Shaping a minibinder against a JAB domain protein from Vibrio

The target is a JAB domain-containing protein from Vibrio, possibly a single domain of a longer chain. The binder is a helical miniprotein of 71 residues.

Target sequence: MFEQEAMREHPNECCAIVYNDKLHITKNAATDKRAAFLIPRLKMLEAYKSNTGLQRVIHSHTMTNEQPSEQDLQGMRSTNCPWSIYSTMTKAWYHSDEDENEGIFPR

Starting binder: MIRESLEIMRRRAERAKRTGDKVEIRRLAWLYQQFLAAPRTEEDRKEVSDEEDREIRREFEEILRMLRRAQ

Backbone model:
């Protein structure tokens, strides 16, 4: 479960991706894991070449609430898939595809 | 194998440019950008040698430039 792993990794950001309809919790490859996340490059390659492609990006925030940063919003646009953010501070989720029918990205 | 995966992705990038598929171009450009930006993990180093990494990075830089011009 991502929430438990995110709490365990605190204060480092925890991250995961979904492909082939499965959750893959990954190491955070970022240099400063408290401030950023990066999916390991070979895992991202696996996701892109998979039958489903990359289906969702998931990461945690450890020092702020679950709202996406500008960098997160750019990633959402570029990947063209839903993103989810869990805040270990507020214990709440943001999902780019759940707020309203008019979310951040067109449907 | 990493090399098979790279060839698959190269062909996808070339096809996306040829067909003008802007969504696919943007998705692939993000992949190449993330790949070049990410530090190597211990698992990565076991699967990809330093020499292979240099060759892959050069190829990926070329493909990323191609995709950015096509956006």
């Amino acid at each position: 479960m991502f929430e438990q792993e995110a709490m365990r990794e605190h204060p480092n950001e925890c991250c995961a991706i979904v492909y082939n309809d499965k959750l893959h919790i990954t190491k955070n490859a970022a240099t400063d894991k408290r401030a950023a996340f990066l999916i390991p490059r070979l895992k991202m390659l696996e996701a892109y070449k998979s039958n489903t492609g990359l289906q969702r990006v998931i990461h945690s925030h450890t020092m702020t609430n679950e709202q996406p940063s500008e960098q997160d919003l750019q990633g959402m646009r570029s990947t063209n898939c839903p993103w989810s953010i869990y805040s270990t501070m507020t214990k709440a989720w943001y999902h780019s595809d759940e707020d309203e029918n008019e979310g951040i990205f067109p449907r | 194998m990493i090399r098979e995966s790279l060839e698959i992705m190269r062909r996808r990038a070339e096809r996306a440019k040829r067909t003008g598929d802007k969504v696919e171009i943007r998705r692939l450009a993000w992949l190449y950008q993330q790949f070049l930006a990410a530090p190597r993990t211990e698992e990565d180093r076991k699967e990809v040698s330093d020499e292979e990494d240099r060759e892959i990075r050069r190829e990926f830089e070329e493909i990323l430039r191609m995709l950015r011009r096509a956006q």

The site centers on a target helix bearing Arg41, Leu42, Met44, Leu45, Tyr48 and Lys49. On one side lie Ser78, Thr79 and Asn80, and on the other are the loop residues Lys27, Ala29 and Leu38. Every structure and every effect on binding described here is computed, with nothing measured. Each variant is compared with the parent sequence, meaning the best design up to that point, and all swaps are in the binder.

Leu6Val/Arg26Lys/Pro39Val/Glu43Phe makes predicted affinity fall sharply. In the parent sequence, Leu6 and Arg26 only graze the target's Leu45 and Ser78, Pro39 rests on its Leu38, and Glu43 forms a salt bridge with its Lys27. Phenylalanine cannot make that charge pair, but the model finds no reliable placement for the variant, and no one swap can be blamed.

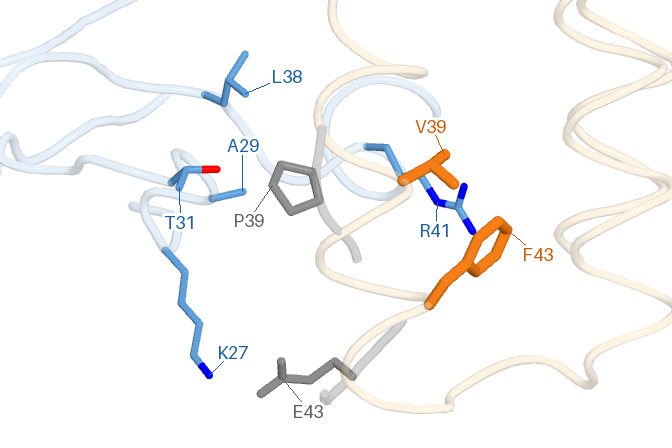
Glu43Phe and Pro39Val near target Lys27, Ala29 and Leu38, with the variant laid onto the parent's pose, old side chains in gray, new ones in orange and target residues in blue. Each close-up shows one of several predicted models, with close polar atoms joined by dashes; a bond that most other predictions lack is treated as absent in the text.

Arg12Lys/Arg27Lys/Leu31Val/Ala37Ile gives a poorer predicted binder. Lys12 preserves a hydrogen bond to the backbone of target Tyr48, and Ile37 picks up target Leu38. Lys27 lies against the target's Tyr48 and Thr79 and gains a backbone bond with its Ser78, but lacks arginine's hydrogen bond to the Thr79 backbone. Where Leu31 covered the target's Met44, Leu45 and Tyr48, the shorter valine reaches only Tyr48, which may be part of the cost.

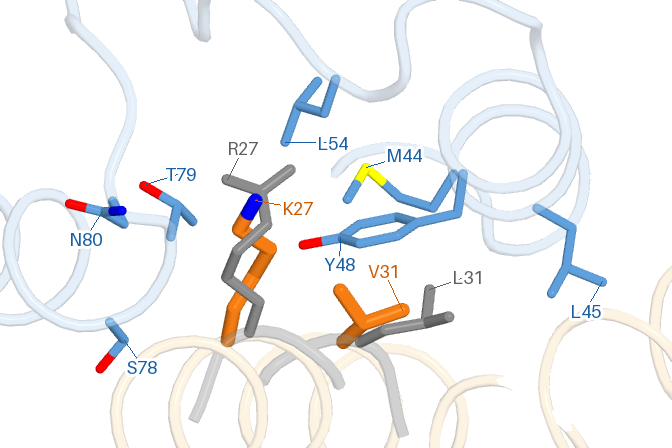
Arg27Lys and Leu31Val with target Met44, Leu45, Tyr48, Ser78 and Thr79.

With Leu6Ile/Asp53Gly, the design is much less likely to bind, by the model, and has no dependable pose. Leu6 made only slight contact, while Asp53, in the binder's fourth helix, paired with target Arg41. Glycine removes that charge and tends to loosen helices, though the swap at position 6 could also contribute.

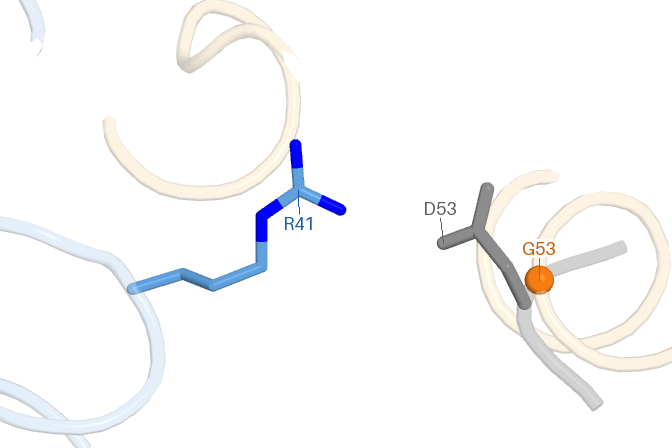
Asp53Gly beside target Arg41.

Leu6Phe/Arg27Gln ranks far worse, and the model cannot place it with confidence. The parent's Arg27 hydrogen-bonds to the backbone of target Thr79 and leans on target Asn80. Glutamine is shorter and uncharged, and phenylalanine adds bulk near target Leu45, but the two effects cannot be separated.

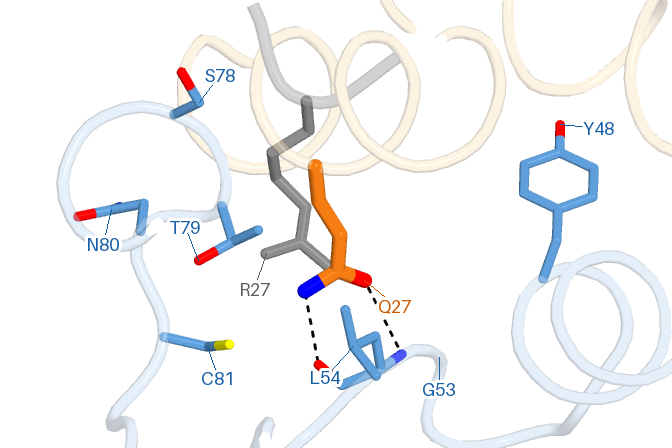
Arg27Gln among target Tyr48, Ser78, Thr79 and Asn80.

Met9Asp is expected to be a much weaker binder. Met9, in the binder's first helix, lies across the target's Leu45, Tyr48 and Lys49, and without it no convincing complex emerges. The likely reason is that a short, charged side chain is costly to bury against leucine and tyrosine, even with a lysine nearby.

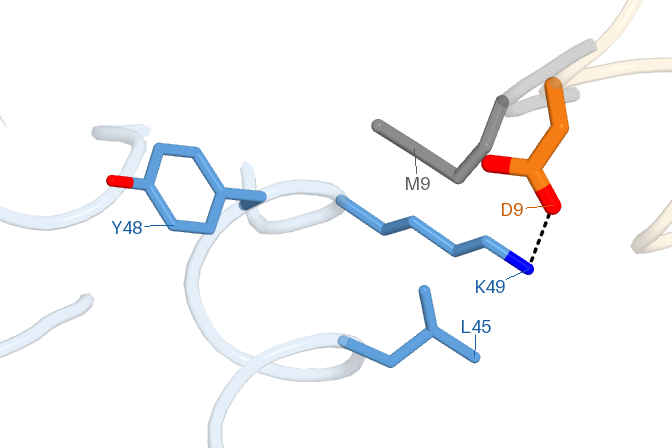
Met9Asp facing target Leu45, Tyr48 and Lys49.

Predicted affinity drops steeply with Arg27Tyr. The pose becomes uncertain, so there are no new contacts to read. A rigid ring may fit poorly between the target's Tyr48 and Thr79, where the flexible arginine sat.

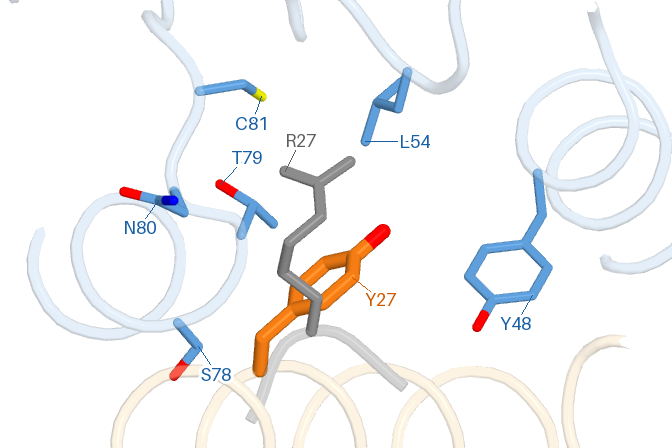
Arg27Tyr with target Tyr48, Ser78, Thr79 and Asn80.

Phe35Asp is a far poorer predicted binder, with no well-defined pose. The parent's Phe35, in the second helix, presses against the target's Arg41 and Leu42. Aspartate could in principle pair with the arginine, but the result suggests that this spot needs the broad nonpolar surface of the ring more than a charge.

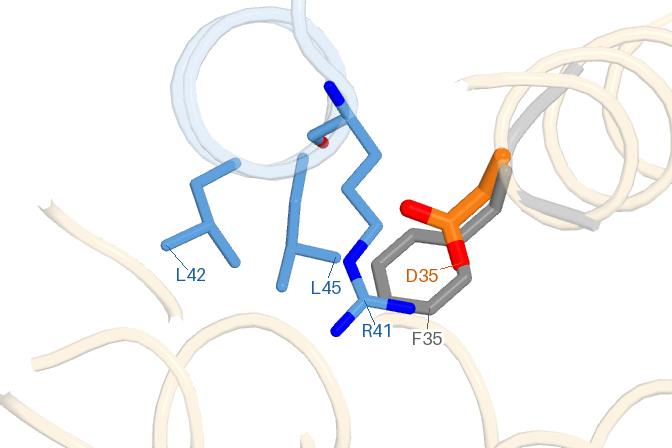
Phe35Asp near target Arg41, Leu42 and Leu45, with the variant laid onto the parent's pose.

Leu31Phe raises predicted affinity and becomes the parent sequence. The ring meets the same target residues as the leucine did, Met44, Leu45 and Tyr48, and probably fills this hydrophobic patch more completely. Nearby, binder Val23 gains target Asn80, binder Leu28 gains target Tyr48, and the backbone of binder Arg27 bonds with that of target Ser78. Binder Met9 and Arg40 give up their packing against the target's Lys49 and Arg41, respectively.

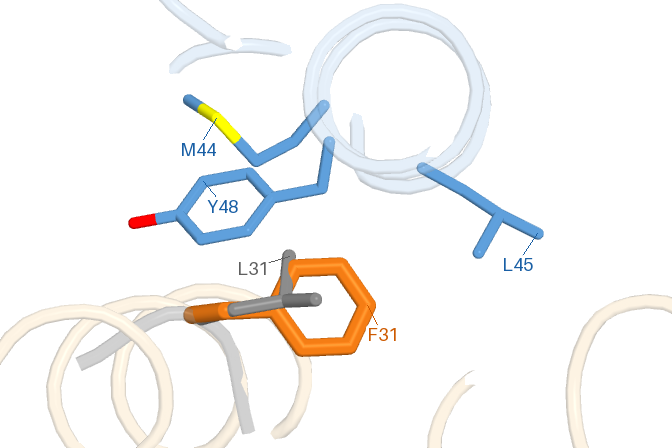
Leu31Phe against target Met44, Leu45 and Tyr48.

Ala38Gly ranks much worse. Ala38, in the loop after the binder's second helix, brushes the target's Leu38, Ile39 and Arg41, and glycine brushes only Arg41. Contacts elsewhere come and go, with binder Trp30 leaving target Trp83 and the backbone bond to target Ser78 disappearing. So small a local loss hardly explains the result, and added loop flexibility may be involved.

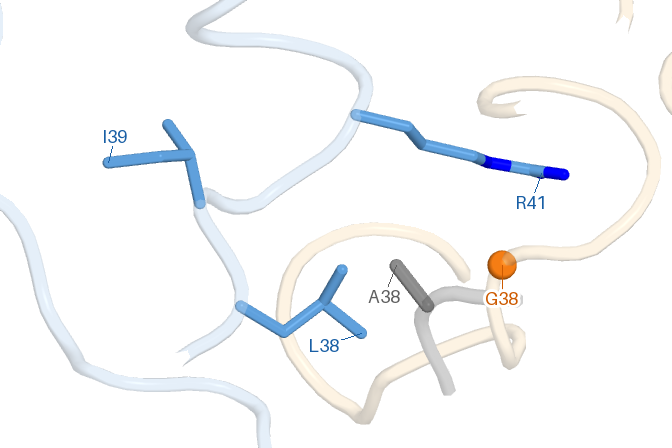
Ala38Gly next to target Leu38, Ile39 and Arg41.

Arg27Leu leaves predicted affinity about the same, so the parent sequence keeps its arginine. Leucine gives up hydrogen bonds to the backbone of the target's Leu54 and Thr79, but nestles against its Tyr48 and Thr79 while the binder's own backbone bonds persist. With Phe31 present, at least, the positive charge seems dispensable, and shape may matter more.

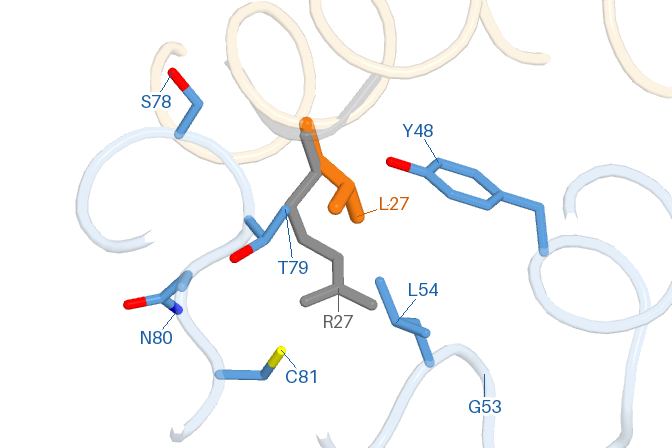
Arg27Leu among target Tyr48, Leu54, Ser78 and Thr79.

Phe31Leu/Asp53Trp is far less likely to bind, according to the model. The pose shifts, and the restored leucine touches only target Tyr48. Trp53 lies on the target's Arg41 and Leu42 in place of the salt bridge, while binder Met9 slips off target Leu45. Undoing the earlier gain plausibly costs something, and the lost charge pair may add to it.

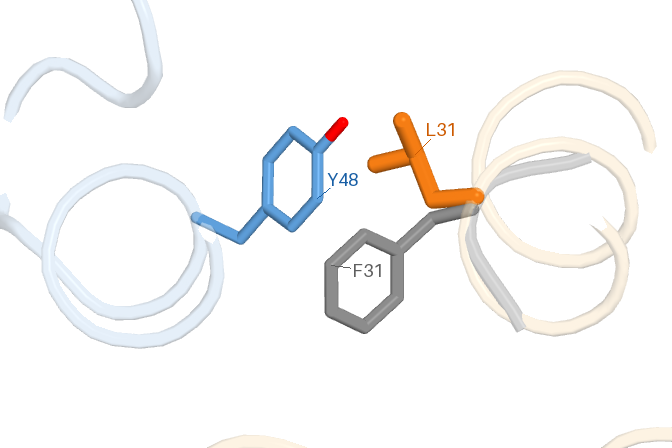
Phe31Leu beside target Tyr48, with the old binder laid onto the new pose.

Ser5Asp/Ala38Val ranks level with the parent sequence and is not kept. Asp5 turns a hydrogen bond with target Lys49 into a salt bridge. Val38 settles against the target's Leu38 and Arg41, with a backbone hydrogen bond to the latter, while binder Pro39 loses target Ala29. The new contacts bring no net benefit, perhaps partly because exposed salt bridges compete with water.

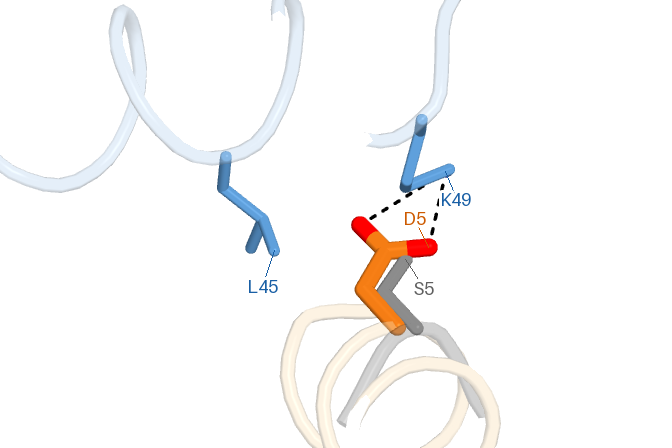
Ser5Asp with target Leu45 and Lys49.

Ala38Tyr/Pro39Ile is expected to be a weaker binder. Tyr38 spreads over the target's Leu38, Pro40 and Arg41, but Ile39 makes no lasting contact where proline touched target Ala29. Farther away, binder Val23 and Arg26 lose the target's Asn80 and Ser78. Either the large ring or the missing proline could be tilting the binder.

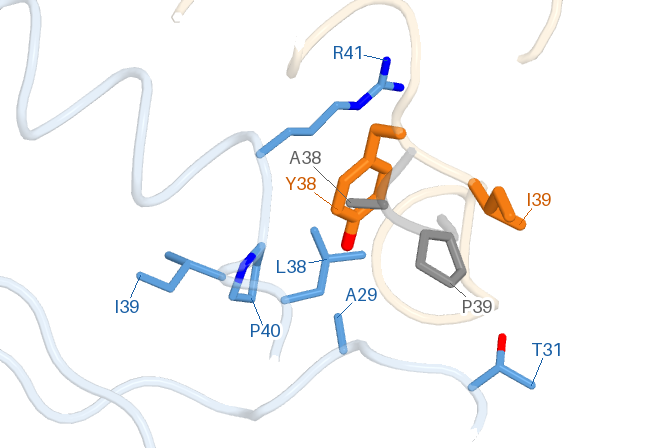
Ala38Tyr and Pro39Ile near target Ala29, Leu38, Pro40 and Arg41.

Ile2Met/Ala38Val/Lys46Arg/Asp53Glu gives a better predicted binder, and all four swaps are carried forward. Met2 makes firm contact with target Leu42, which isoleucine only skimmed, and Val38 again fits against the target's Leu38 and Arg41. Glu53 maintains the salt bridge to target Arg41, and position 46 has no regular contact before or after. Added nonpolar packing is a reasonable explanation, but no single swap can take the credit.

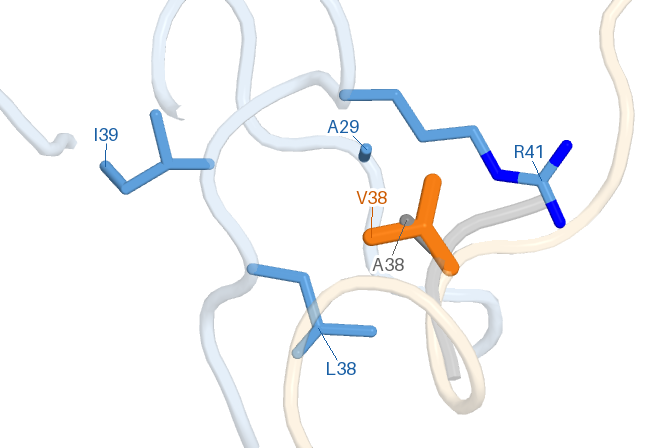
Ala38Val with target Ala29, Leu38, Ile39 and Arg41.

Predicted affinity rises with Met9Ile/Thr41Asp, which becomes the new parent sequence. Isoleucine keeps methionine's nonpolar contacts with the target's Leu45 and Tyr48. The binder's Asp41 forms a salt bridge with target Lys27, where the parent's threonine had no stable partner, and binder Glu43 now touches target Leu42. The new charge pair may help, although it is not tested alone.

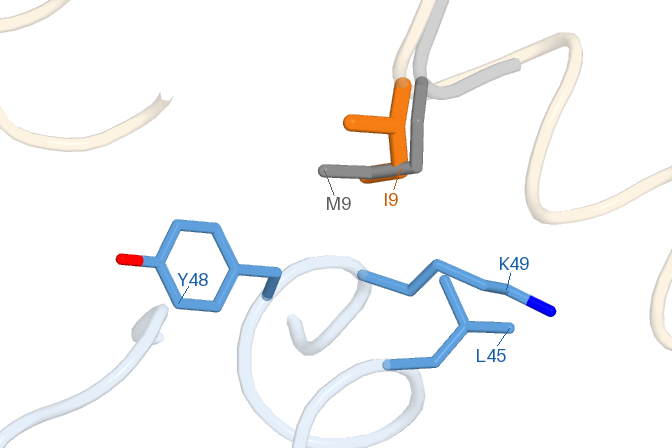
Met9Ile against target Leu45, Tyr48 and Lys49.

Phe31Gly/Arg40Ser/Asp41Asn/Glu53Phe ranks far worse and yields no trustworthy complex. Serine removes a positive charge that sat near target Arg41, which might be welcome. The other swaps, however, strip the ring from the central hydrophobic patch and remove salt bridges to the target's Lys27 and Arg41, and any of those losses could matter.

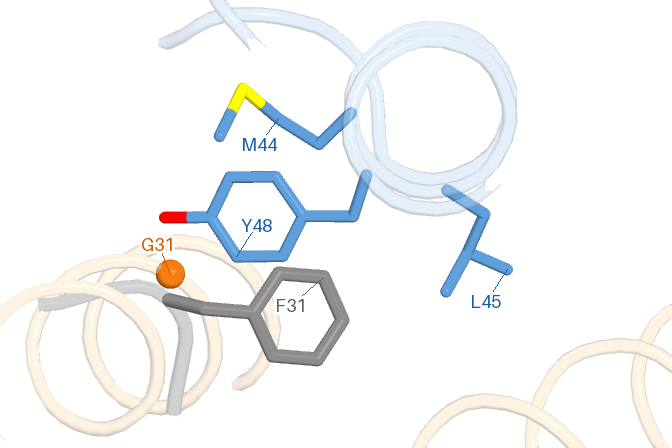
Phe31Gly facing target Met44, Leu45 and Tyr48.

The best design overall carries Ile2Met/Met9Ile/Leu31Phe/Ala38Val/Thr41Asp/Lys46Arg/Asp53Glu. It is expected to be a much stronger binder than the starting design, and its interface is modelled with confidence.

Final binder: MMRESLEIIRRRAERAKRTGDKVEIRRLAWFYQQFLAVPRDEEDRREVSDEEEREIRREFEEILRMLRRAQ

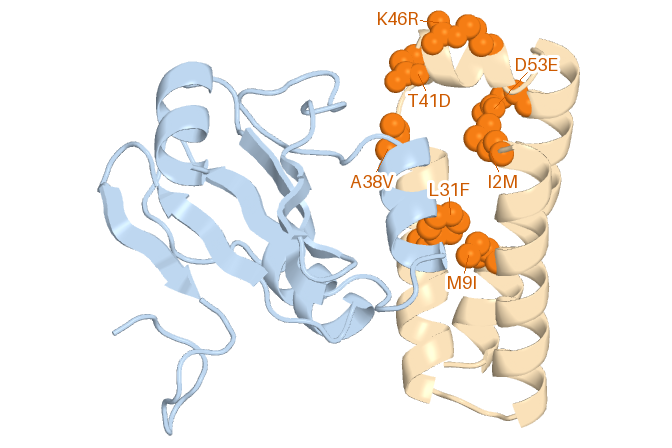
The whole final complex, with the target in pale blue, the binder in pale orange and side chains that differ from the start as orange spheres.

The predictions favor, above all, nonpolar cover for the target's Met44, Leu45 and Tyr48. On the binder, that means phenylalanine at 31 and methionine or isoleucine at 9. Phe35 belongs against target Arg41, and Trp30, never swapped here, spans the target's Met44, Ser78, Thr79 and Trp83. Binder position 27 accepts arginine or, alongside Phe31, leucine, while position 38 suits a small side chain such as alanine or valine.

Around that core, the better-ranked designs meet the target's positive charges with acids: binder Asp44 and Asp53 or Glu53 for Arg41, and binder Asp41 for Lys27. That evidence comes only from combined swaps and retained contacts. The clearest things to avoid, each predicted to be costly as a single swap, are aspartate at binder position 9 or 35, tyrosine at 27 and glycine at 38.